The target is a free methionine-R-sulfoxide reductase from bacteria, possibly shown here as a single domain of the protein. Target sequence: MRLALDHGVCARCATTGQPVVVADVQQFPGHVACDQRSKSEIVLPVRNRQGALFAVLDIDSASLNAFDEQDVRGLTPILQKLQQIG

The binder is an antibody Fv, a heavy and a light variable domain. Starting design: VH: QVQLVESGGGSVQPGRSLRLSCEASGFDFDYSLMHWVRQPPGKGLEWVSSINFYGDVTAYADSVKGRFTISRDNARNSLYLQMNSLRLEDTAFYYCAKLERAYIITPKPDDYWGQGTLVTVSS VL: QSVLTQPPSASGTPGQRVTISCSGSSSNIGAFFVYWYQQLPGTAPKLLIYRNNKRSSGVPDRFSGSRSGTSASLAISGLRSEDEADYYCAAEDENNLSEMVFGTGTKVTVL

Computed backbone of the complex, before any changes:
């Protein structure tokens, strides 16, 4: 969960509704490092019970390449279950 | 081996409709942002439409907005483009594509294109 | 919809160096990575260069890309007859993050 939002990565996910996986935040164009320990990042769209995109889940890591497509595949069903409850 | 195979092209008169299909294999289609890109014969590439992995966020070029509808069926690994109210300027090869994105830094880029399917709109 | 501007053609003899310019704006090339596609006659586009200057698998090192400000360049050194193709630059645009903005295309002819 990101405590201070980098508007480029989260905004991209919020706008497109597509998961964003950033293997190295220093190589992401326009990235502003809000957490100096952060080296990689995954951002996933979060939907309410009506199916509307209303938030993003932002997870940072102090390690490079901490996230990949398998994390998208693993986290998406969890978010879908939370969508049904909320 | 990645494959994207388009179908459904053909010749039609202005004002008619066509539905393009694209069958995907060899990559994680279910979680991919997908695109349609067209190319009029002898002309350049033009982005047409995109759809996110869930299918709920779509985008369209101004030239096709209101006439074309992108959709997907993840259970069938399929991407579609419904093209209504076709015009002469819609004549083009239509490519199904997954385009390389700046924010996935991997050793090998994920950029895949089909062979294209020709749509000809003529009277 | 915005577009990236390229010269319509470029030519050289075998062994020469050919460069192709790509001009954009602060909202696309100025903000995001540049990609280059090679399109051989009768085929789909193939990613040649990604993230400004990285070569796709199997692309020889005589192809190189660069980006400066709101412009980009593709260079082909040691030009060969098989390099005769259309070349397109591409970039994302901050005004439509789902779109890929393509260049106008450059036809390279080997004399």
């Amino acid at each position: 969960m990101r405590l201070a939002l980098d508007h480029g990565v989260c905004a991209r996910c919020a706008t497109t509704g597509q998961p964003v996986v950033v293997a190295d935040v220093q190589q992401f164009p326009g990235h502003v490092a809000c957490d100096q320990r952060s080296k990689s990042e995954i951002v996933l769209p979060v939907r309410n019970r009506q199916g509307a995109l209303f938030a993003v889940l932002d997870i940072d890591s102090a390690s490079l390449n901490a996230f990949d497509e398998q994390d998208v595949r693993g986290l998406t069903p969890i978010l879908q279950k939370l969508q049904q409850i909320g | 081996q990645v494959q994207l195979v388009e179908s459904g092209g053909g010749s039609v008169q202005p004002g008619r409709s066509l539905r393009l299909s694209c069958e995907a294999s060899g990559f994680d289609f279910d979680y991919s942002l997908m695109h349609w890109v067209r190319q009029p014969p002898g002309k350049g590439l033009e982005w047409v439409s995109s759809i996110n992995f869930y299918g709920d966020v779509t985008a369209y070029a101004d030239s096709v907005k209101g006439r074309f509808t992108i959709s997907r069926d993840n259970a069938r690994n399929s991407l579609y483009l419904q093209m209504n109210s076709l015009r002469l300027e819609d004549t083009a090869f239509y490519y199904c594509a997954k385009l390389e994105r700046a924010y996935i830094i991997t050793p090998k880029p994920d950029d895949y294109w089909g062979q294209g399917t020709l749509v000809t709109v003529s009277s | 919809q915005s577009v990236l501007t390229q010269p319509p053609s470029a030519s050289g003899t075998p062994g020469q160096r050919v460069t192709i310019s790509c001009s954009g704006s602060s909202s696309n090339i100025g903000a995001f990575f540049v990609y280059w596609y090679q399109q051989l006659p009768g085929t789909a586009p193939k990613l040649l260069i990604y993230r400004n200057n990285k070569r796709s698998s199997g692309v020889p090192d005589r192809f190189s890309g660069s980006r400066s400000g709101t412009s980009a360049s593709l260079a082909i050194s040691g030009l060969r007859s098989e390099d005769e193709a259309d070349y397109y630059c591409a970039a994302e645009d901050e005004n439509n993050l789902s779109e890929m903005v393509f260049g106008t295309g450059t036809k390279v002819t080997v004399l």

Binder residues carry the prefix H: or L: for their chain and are numbered sequentially along it; target residues have no prefix. Everything here, structures and outcomes alike, is computed by a model rather than measured, so whether any of these designs really binds is unknown.

In the starting model, the heavy chain does most of the work. Its first CDR loop lies against a target helix, where H:D28 forms a salt bridge with R73 and H:Y31 packs on V72, R73 and T76. The second loop covers G17, Q18 and P19, with H:D56 paired to R47. The third reaches R12, V21 and A23. The light chain adds L:E92, in a salt bridge with R12, and L:L97, which packs on R12 and T15. Each mutant below is compared with the parent sequence, meaning the best design so far.

The first mutant combines H:I105T, L:A31V, L:F33Y and L:S98Y. In the parent sequence, H:I105 packs on A23 and Q27, and L:F33 packs on P29, while L:A31 and L:S98 only graze P29 and T16. Predicted binding is far weaker, and the parent sequence stays. The model offers no trustworthy placement for the mutant, so there are no new contacts to read. Losing greasy surface at H:I105 may contribute, but four changes came together and none can be singled out.

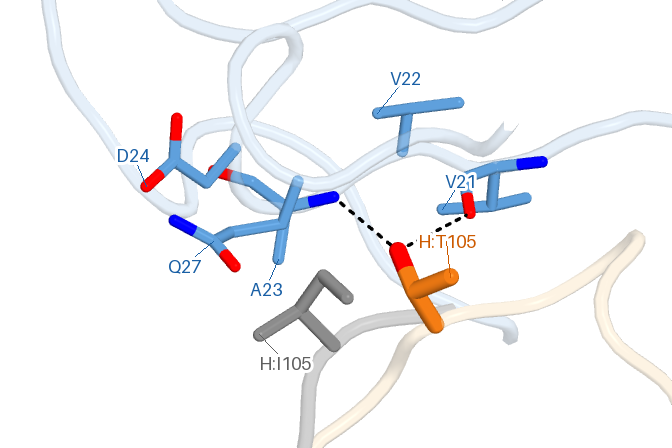
H:I105T, with the old side chain in gray, the new one in orange and target residues V21, V22, A23, D24 and Q27 in blue. Dashes in these pictures mark polar contacts in a single prediction; some don't hold up in repeat predictions, and the text doesn't count them.

Next comes H:Y31T+H:A102F. H:Y31 packs on V72, R73 and T76, and its backbone hydrogen-bonds to Q18; H:A102, in the third loop, just brushes P29. Predicted binding is about the same, so the parent sequence is kept. The threonine holds the backbone bond and still packs on V72 and R73, but no longer on T76. The new phenylalanine packs on R12, F28 and P29. Perhaps the added aromatic surface offsets the smaller side chain at 31, though the pair cannot be separated.

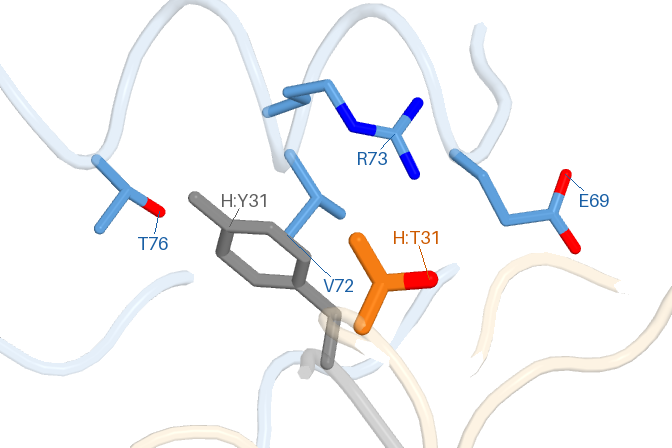
H:Y31T beside target residues E69, V72, R73 and T76.

H:Y31E tests the same position alone, replacing the tyrosine over V72, R73 and T76 with an acid. This change is expected to hurt badly, and it is not carried forward. No reliable pose emerges. R73 might seem a natural partner for a glutamate, but E69 is also close by, and a charge beside the greasy V72 is probably costly.

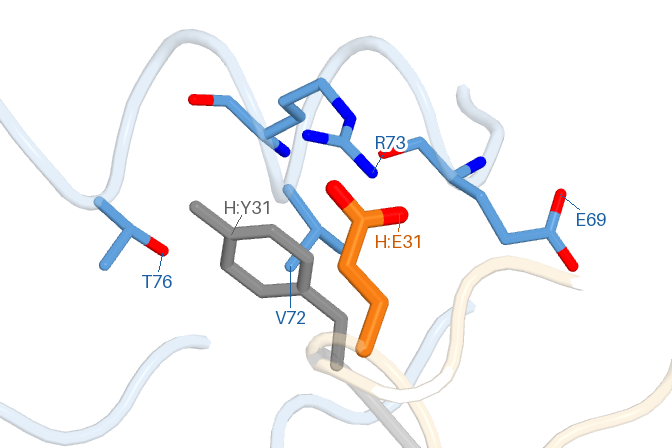
H:Y31E laid onto the earlier design's pose, with target residues E69, V72, R73 and T76.

H:Y31I puts a purely greasy, branched side chain in that place. Predicted binding is stronger, and H:Y31I becomes part of the parent sequence. The isoleucine packs on E69 and V72, and the backbone bond to Q18 survives, as it can when only the side chain changes. Nearby, H:D30 gains a salt bridge with R73. A likely reason is that isoleucine suits the greasy surface of V72.

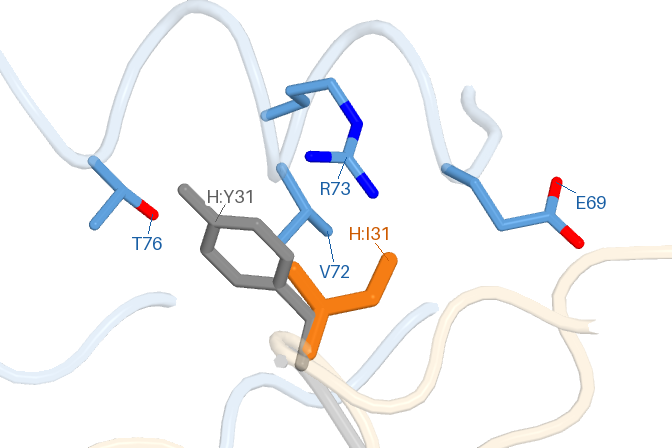
H:Y31I beside target residues E69, V72, R73 and T76.

H:A102P alters a third-loop residue that makes only slight contact with V21. Predicted binding is essentially unchanged, and the parent sequence stays. The proline has no steady contact of its own, while its neighbor H:I104 now packs on V21. Since the alanine contributed little contact, there was probably little to lose.

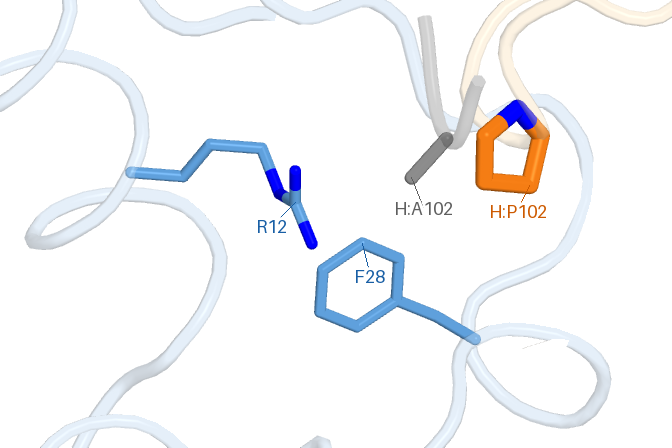
H:A102P beside target residues R12 and F28.

H:D30T+H:I104L changes two loops at once. H:D30 holds the salt bridge with R73, and H:I104 touches V21 only lightly. The model ranks the mutant level with the parent sequence, which is retained. The threonine makes no steady contact, so the salt bridge is gone, but the leucine packs on V21 and its backbone bonds to V21's backbone. One loss and one gain may cancel, although the pair does not show this directly.

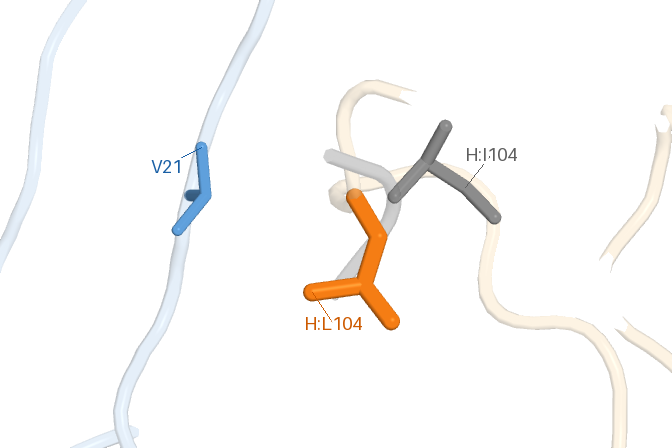
H:I104L beside target residue V21.

The next mutant is H:D28Y+H:S32Y+H:L33A+L:F33N. H:D28 pairs with R73 but also sits near the like-charged E69. H:S32 barely meets Q18, H:L33 packs on Q18, and L:F33 packs on Q27 and P29. Together the changes are expected to help, and all four join the parent sequence. H:Y28 packs on E69, Q70 and R73 and hydrogen-bonds to Q70; H:Y32 packs on E69 and hydrogen-bonds to it. H:A33 still packs on Q18 and gains a backbone bond to it, while L:N33 only skims P29. Replacing an acid near E69 with polar aromatics plausibly helps, but this mutant does not say which change matters.

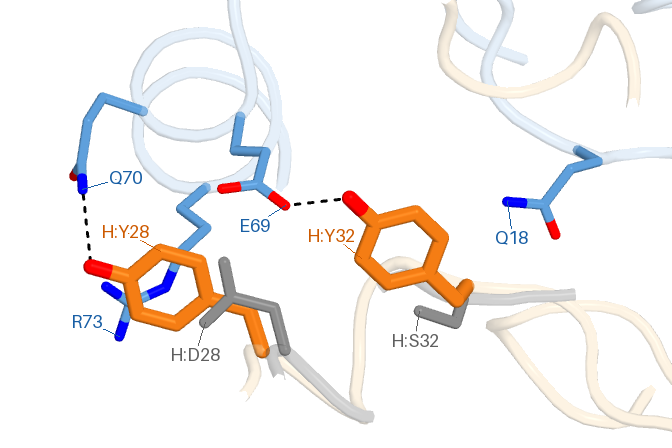
H:D28Y and H:S32Y beside target residues Q18, E69, Q70 and R73.

H:F53L trims a second-loop aromatic that packs on Q18, P19 and P45 and bonds to Q18 through its backbone. Predicted binding hardly moves, so the parent sequence is unchanged. The leucine keeps the backbone bond and the packing on Q18 and P19, giving up only P45. Another greasy side chain seems to be enough here.

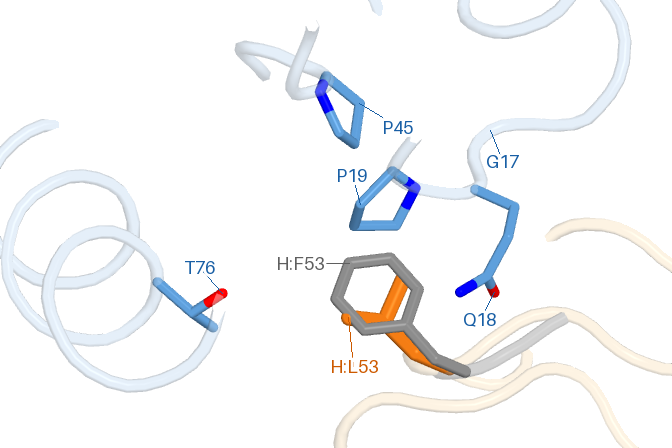
H:F53L beside target residues G17, Q18, P19, P45 and T76.

H:Y32N+H:Y103I+H:I104T+L:F32L spreads over both chains. H:Y32 packs on and hydrogen-bonds to E69; H:Y103 packs on R12 and Q18 and shares a backbone bond with V21; H:I104 packs on V21; L:F32 grazes R12. Even so, predicted binding is about equal, and none of the four is adopted. The asparagine and threonine make only faint contact, and L:L32 has no steady one. H:I103, however, packs on R12, V20 and F28, and L:R51 picks up a hydrogen bond to Q27. These gains may compensate for the losses, but the contacts do not settle it.

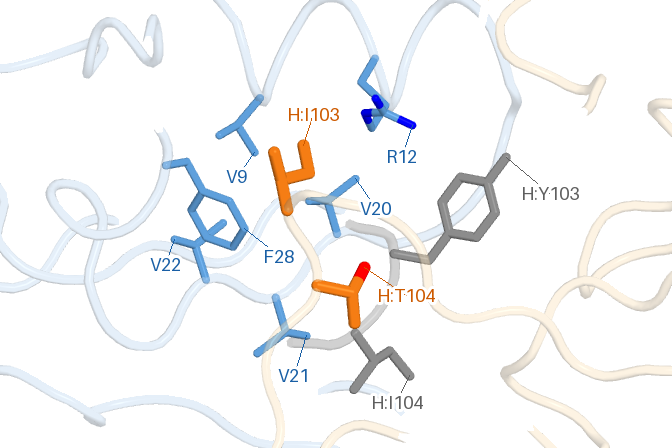
H:Y103I and H:I104T, with the old binder laid onto the new pose, beside target residues V9, R12, V20, V21, V22 and F28.

H:Y32N returns in H:Y32N+L:E92W. H:Y32 contacts E69 as before, and L:E92 forms the salt bridge with R12. Predicted binding is much weaker, and the parent sequence stays. The model finds no dependable pose. H:Y32N was tolerated in the previous group, so suspicion falls on L:E92W, which swaps the acid facing R12 for a bulky, uncharged ring. That is an inference, since L:E92W was not tried alone.

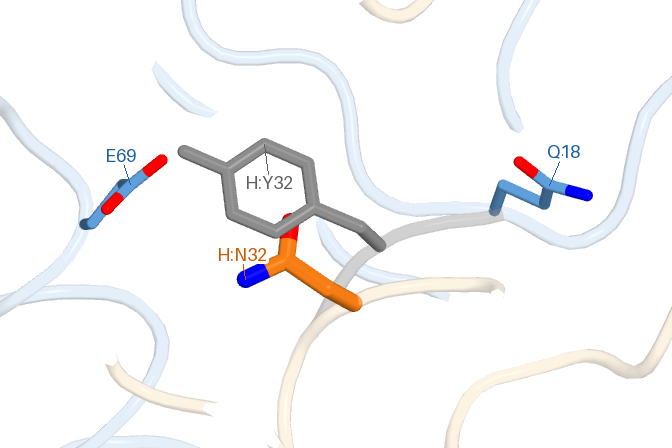
H:Y32N beside target residues Q18 and E69.

H:Y28D isolates one member of the earlier four-change group by restoring the starting aspartate. The tyrosine packs on E69, Q70 and R73 and hydrogen-bonds to Q70. Predicted binding is weaker, so H:Y28 stays. The aspartate regains its salt bridge with R73 but loses E69 and Q70, even as H:Y103 newly packs on F28 and P29. The broad, polar aromatic apparently offers more here than a single charge pair.

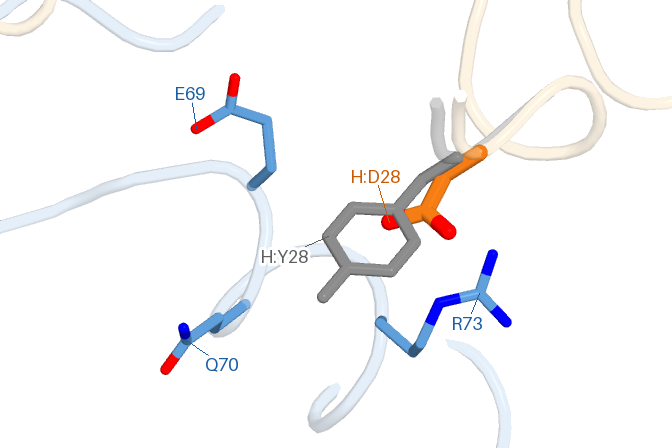
H:Y28D beside target residues E69, Q70 and R73.

H:V57I+H:I104Q pairs a slightly larger greasy residue with a polar one. H:V57 packs on T16, and H:I104 packs on V21. The mutant comes out level in the predictions, and the parent sequence is kept. H:I57 lightly touches T15, T16, G17 and R47, while H:Q104 packs on Q18 instead of V21. Valine and isoleucine are so alike that a small effect at 57 is plausible.

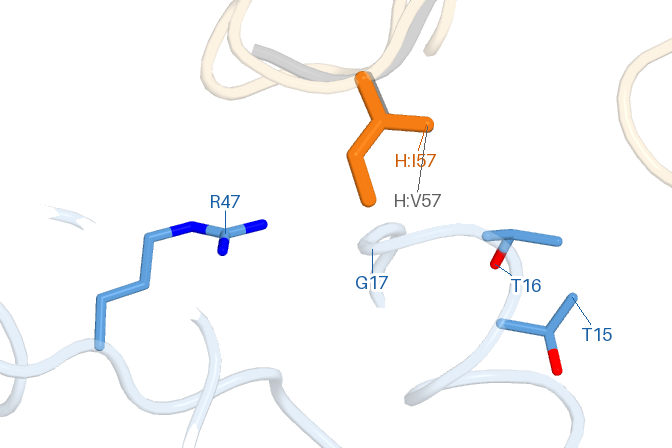
H:V57I beside target residues T15, T16, G17 and R47.

H:Y28K+H:Y32T+H:I105V+L:K54T removes both first-loop tyrosines. H:Y28 and H:Y32 make the contacts with E69, Q70 and R73 already described, H:I105 packs on V21 and V22, and L:K54 only brushes Q27. The group is expected to hurt severely, and nothing is carried forward. No trustworthy pose appears. A lysine at 28 would bring positive charge near R73, one possible cause among four untested alone.

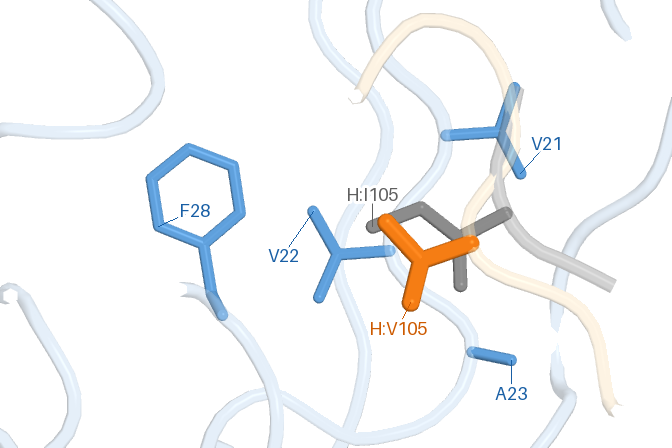
H:I105V beside target residues V21, V22, A23 and F28.

H:Y54A+L:F32L shrinks two aromatics. H:Y54, in the second loop, packs on R47 and Q80; L:F32 barely contacts R12. Predicted binding is stronger, and both changes enter the parent sequence. Yet H:A54 has no steady contact, and L:L32 touches R12 as lightly as before. The contacts do not explain the gain, nor does the pair reveal which change brings it.

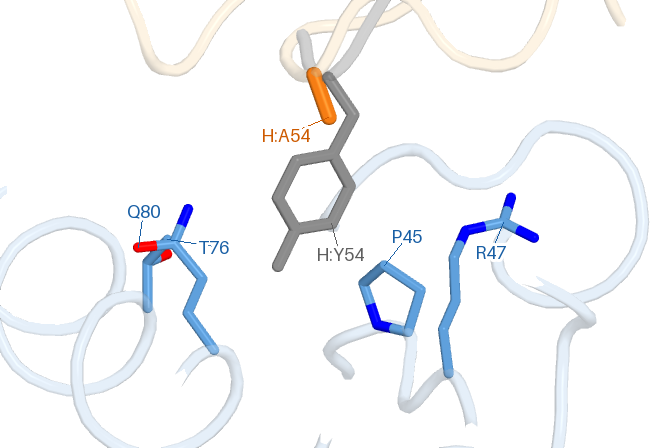
H:Y54A beside target residues P45, R47, T76 and Q80.

L:K54Y acts alone on a light-chain residue without a steady target contact. Predicted binding is about the same, and the lysine remains. The tyrosine packs on Q27, and H:Y28 gains a hydrogen bond to R73, but H:D56 loses its packing on R47. The new contact may simply be balanced by that loss.

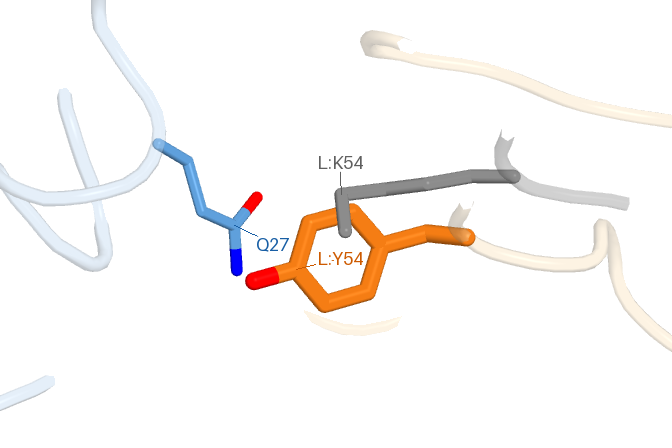
L:K54Y beside target residue Q27.

H:Y28F+H:D30G+H:I31L+H:N52R reworks the first two heavy loops. H:Y28 and H:I31 hold the helix around E69 to R73, H:D30 grazes R73, and the side chain of H:N52 hydrogen-bonds to the backbone of G17. Predicted binding is far weaker, and the parent sequence stands. Again the model gives no reliable placement. A large, charged arginine may fit poorly where a small asparagine met G17, but the four changes cannot be told apart.

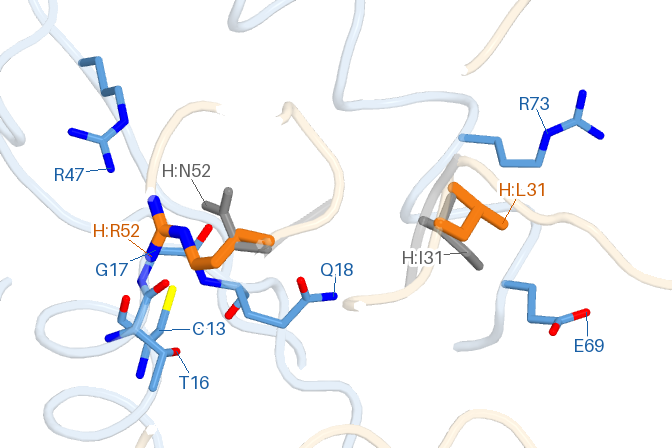
H:I31L and H:N52R laid onto the earlier design's pose, with target residues C13, T16, G17, Q18, R47, E69 and R73.

The overall best is therefore the parent sequence carrying H:D28Y, H:Y31I, H:S32Y, H:L33A, H:Y54A, L:F32L and L:F33N. Its predicted binding is far stronger than the starting design's, though confidence in the modelled interface is only moderate. Final design: VH: QVQLVESGGGSVQPGRSLRLSCEASGFYFDIYAMHWVRQPPGKGLEWVSSINFAGDVTAYADSVKGRFTISRDNARNSLYLQMNSLRLEDTAFYYCAKLERAYIITPKPDDYWGQGTLVTVSS VL: QSVLTQPPSASGTPGQRVTISCSGSSSNIGALNVYWYQQLPGTAPKLLIYRNNKRSSGVPDRFSGSRSGTSASLAISGLRSEDEADYYCAAEDENNLSEMVFGTGTKVTVL

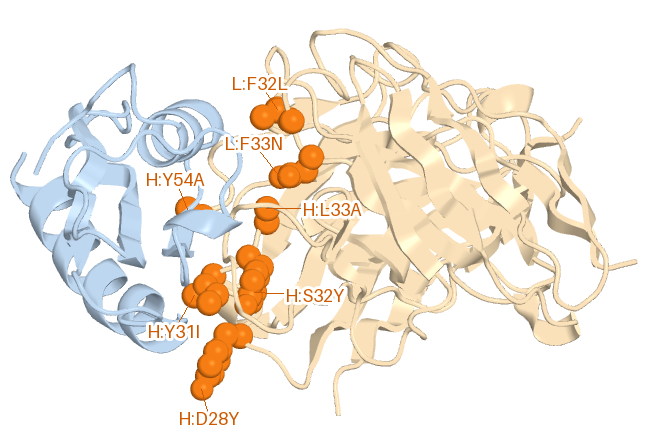
The whole final complex, with the target in pale blue, the binder in pale orange and the side chains that differ from the start as orange spheres.

What does this target want from a binder? Along the helix from E69 to R73, the predictions favor a greasy, branched side chain at H:31 and a tyrosine at H:28. Isoleucine helps at 31 while glutamate there hurts badly, and tyrosine at 28 beats aspartate; all of these were tested alone. Tyrosine at H:32 adds contact with E69, but may not be essential.

Around G17 to P19, a greasy residue at H:53 is favored, and phenylalanine and leucine serve equally well. Keeping the small, polar H:N52 looks prudent, though its replacement was tried only within a failing group. H:54 seems not to need a large side chain, with the doubt that its change came with another.

Two charge pairs deserve respect: H:D56 with R47, never altered here, and L:E92 with R12, whose loss coincides with a collapse in predicted binding. Near V21, H:102 and H:104 appear forgiving, whereas changes at H:105 occur only in failing groups, so its isoleucine is best left alone until tested singly. Above all, the predictions advise against placing an acid at H:31, and against giving up an established contact at several positions at once.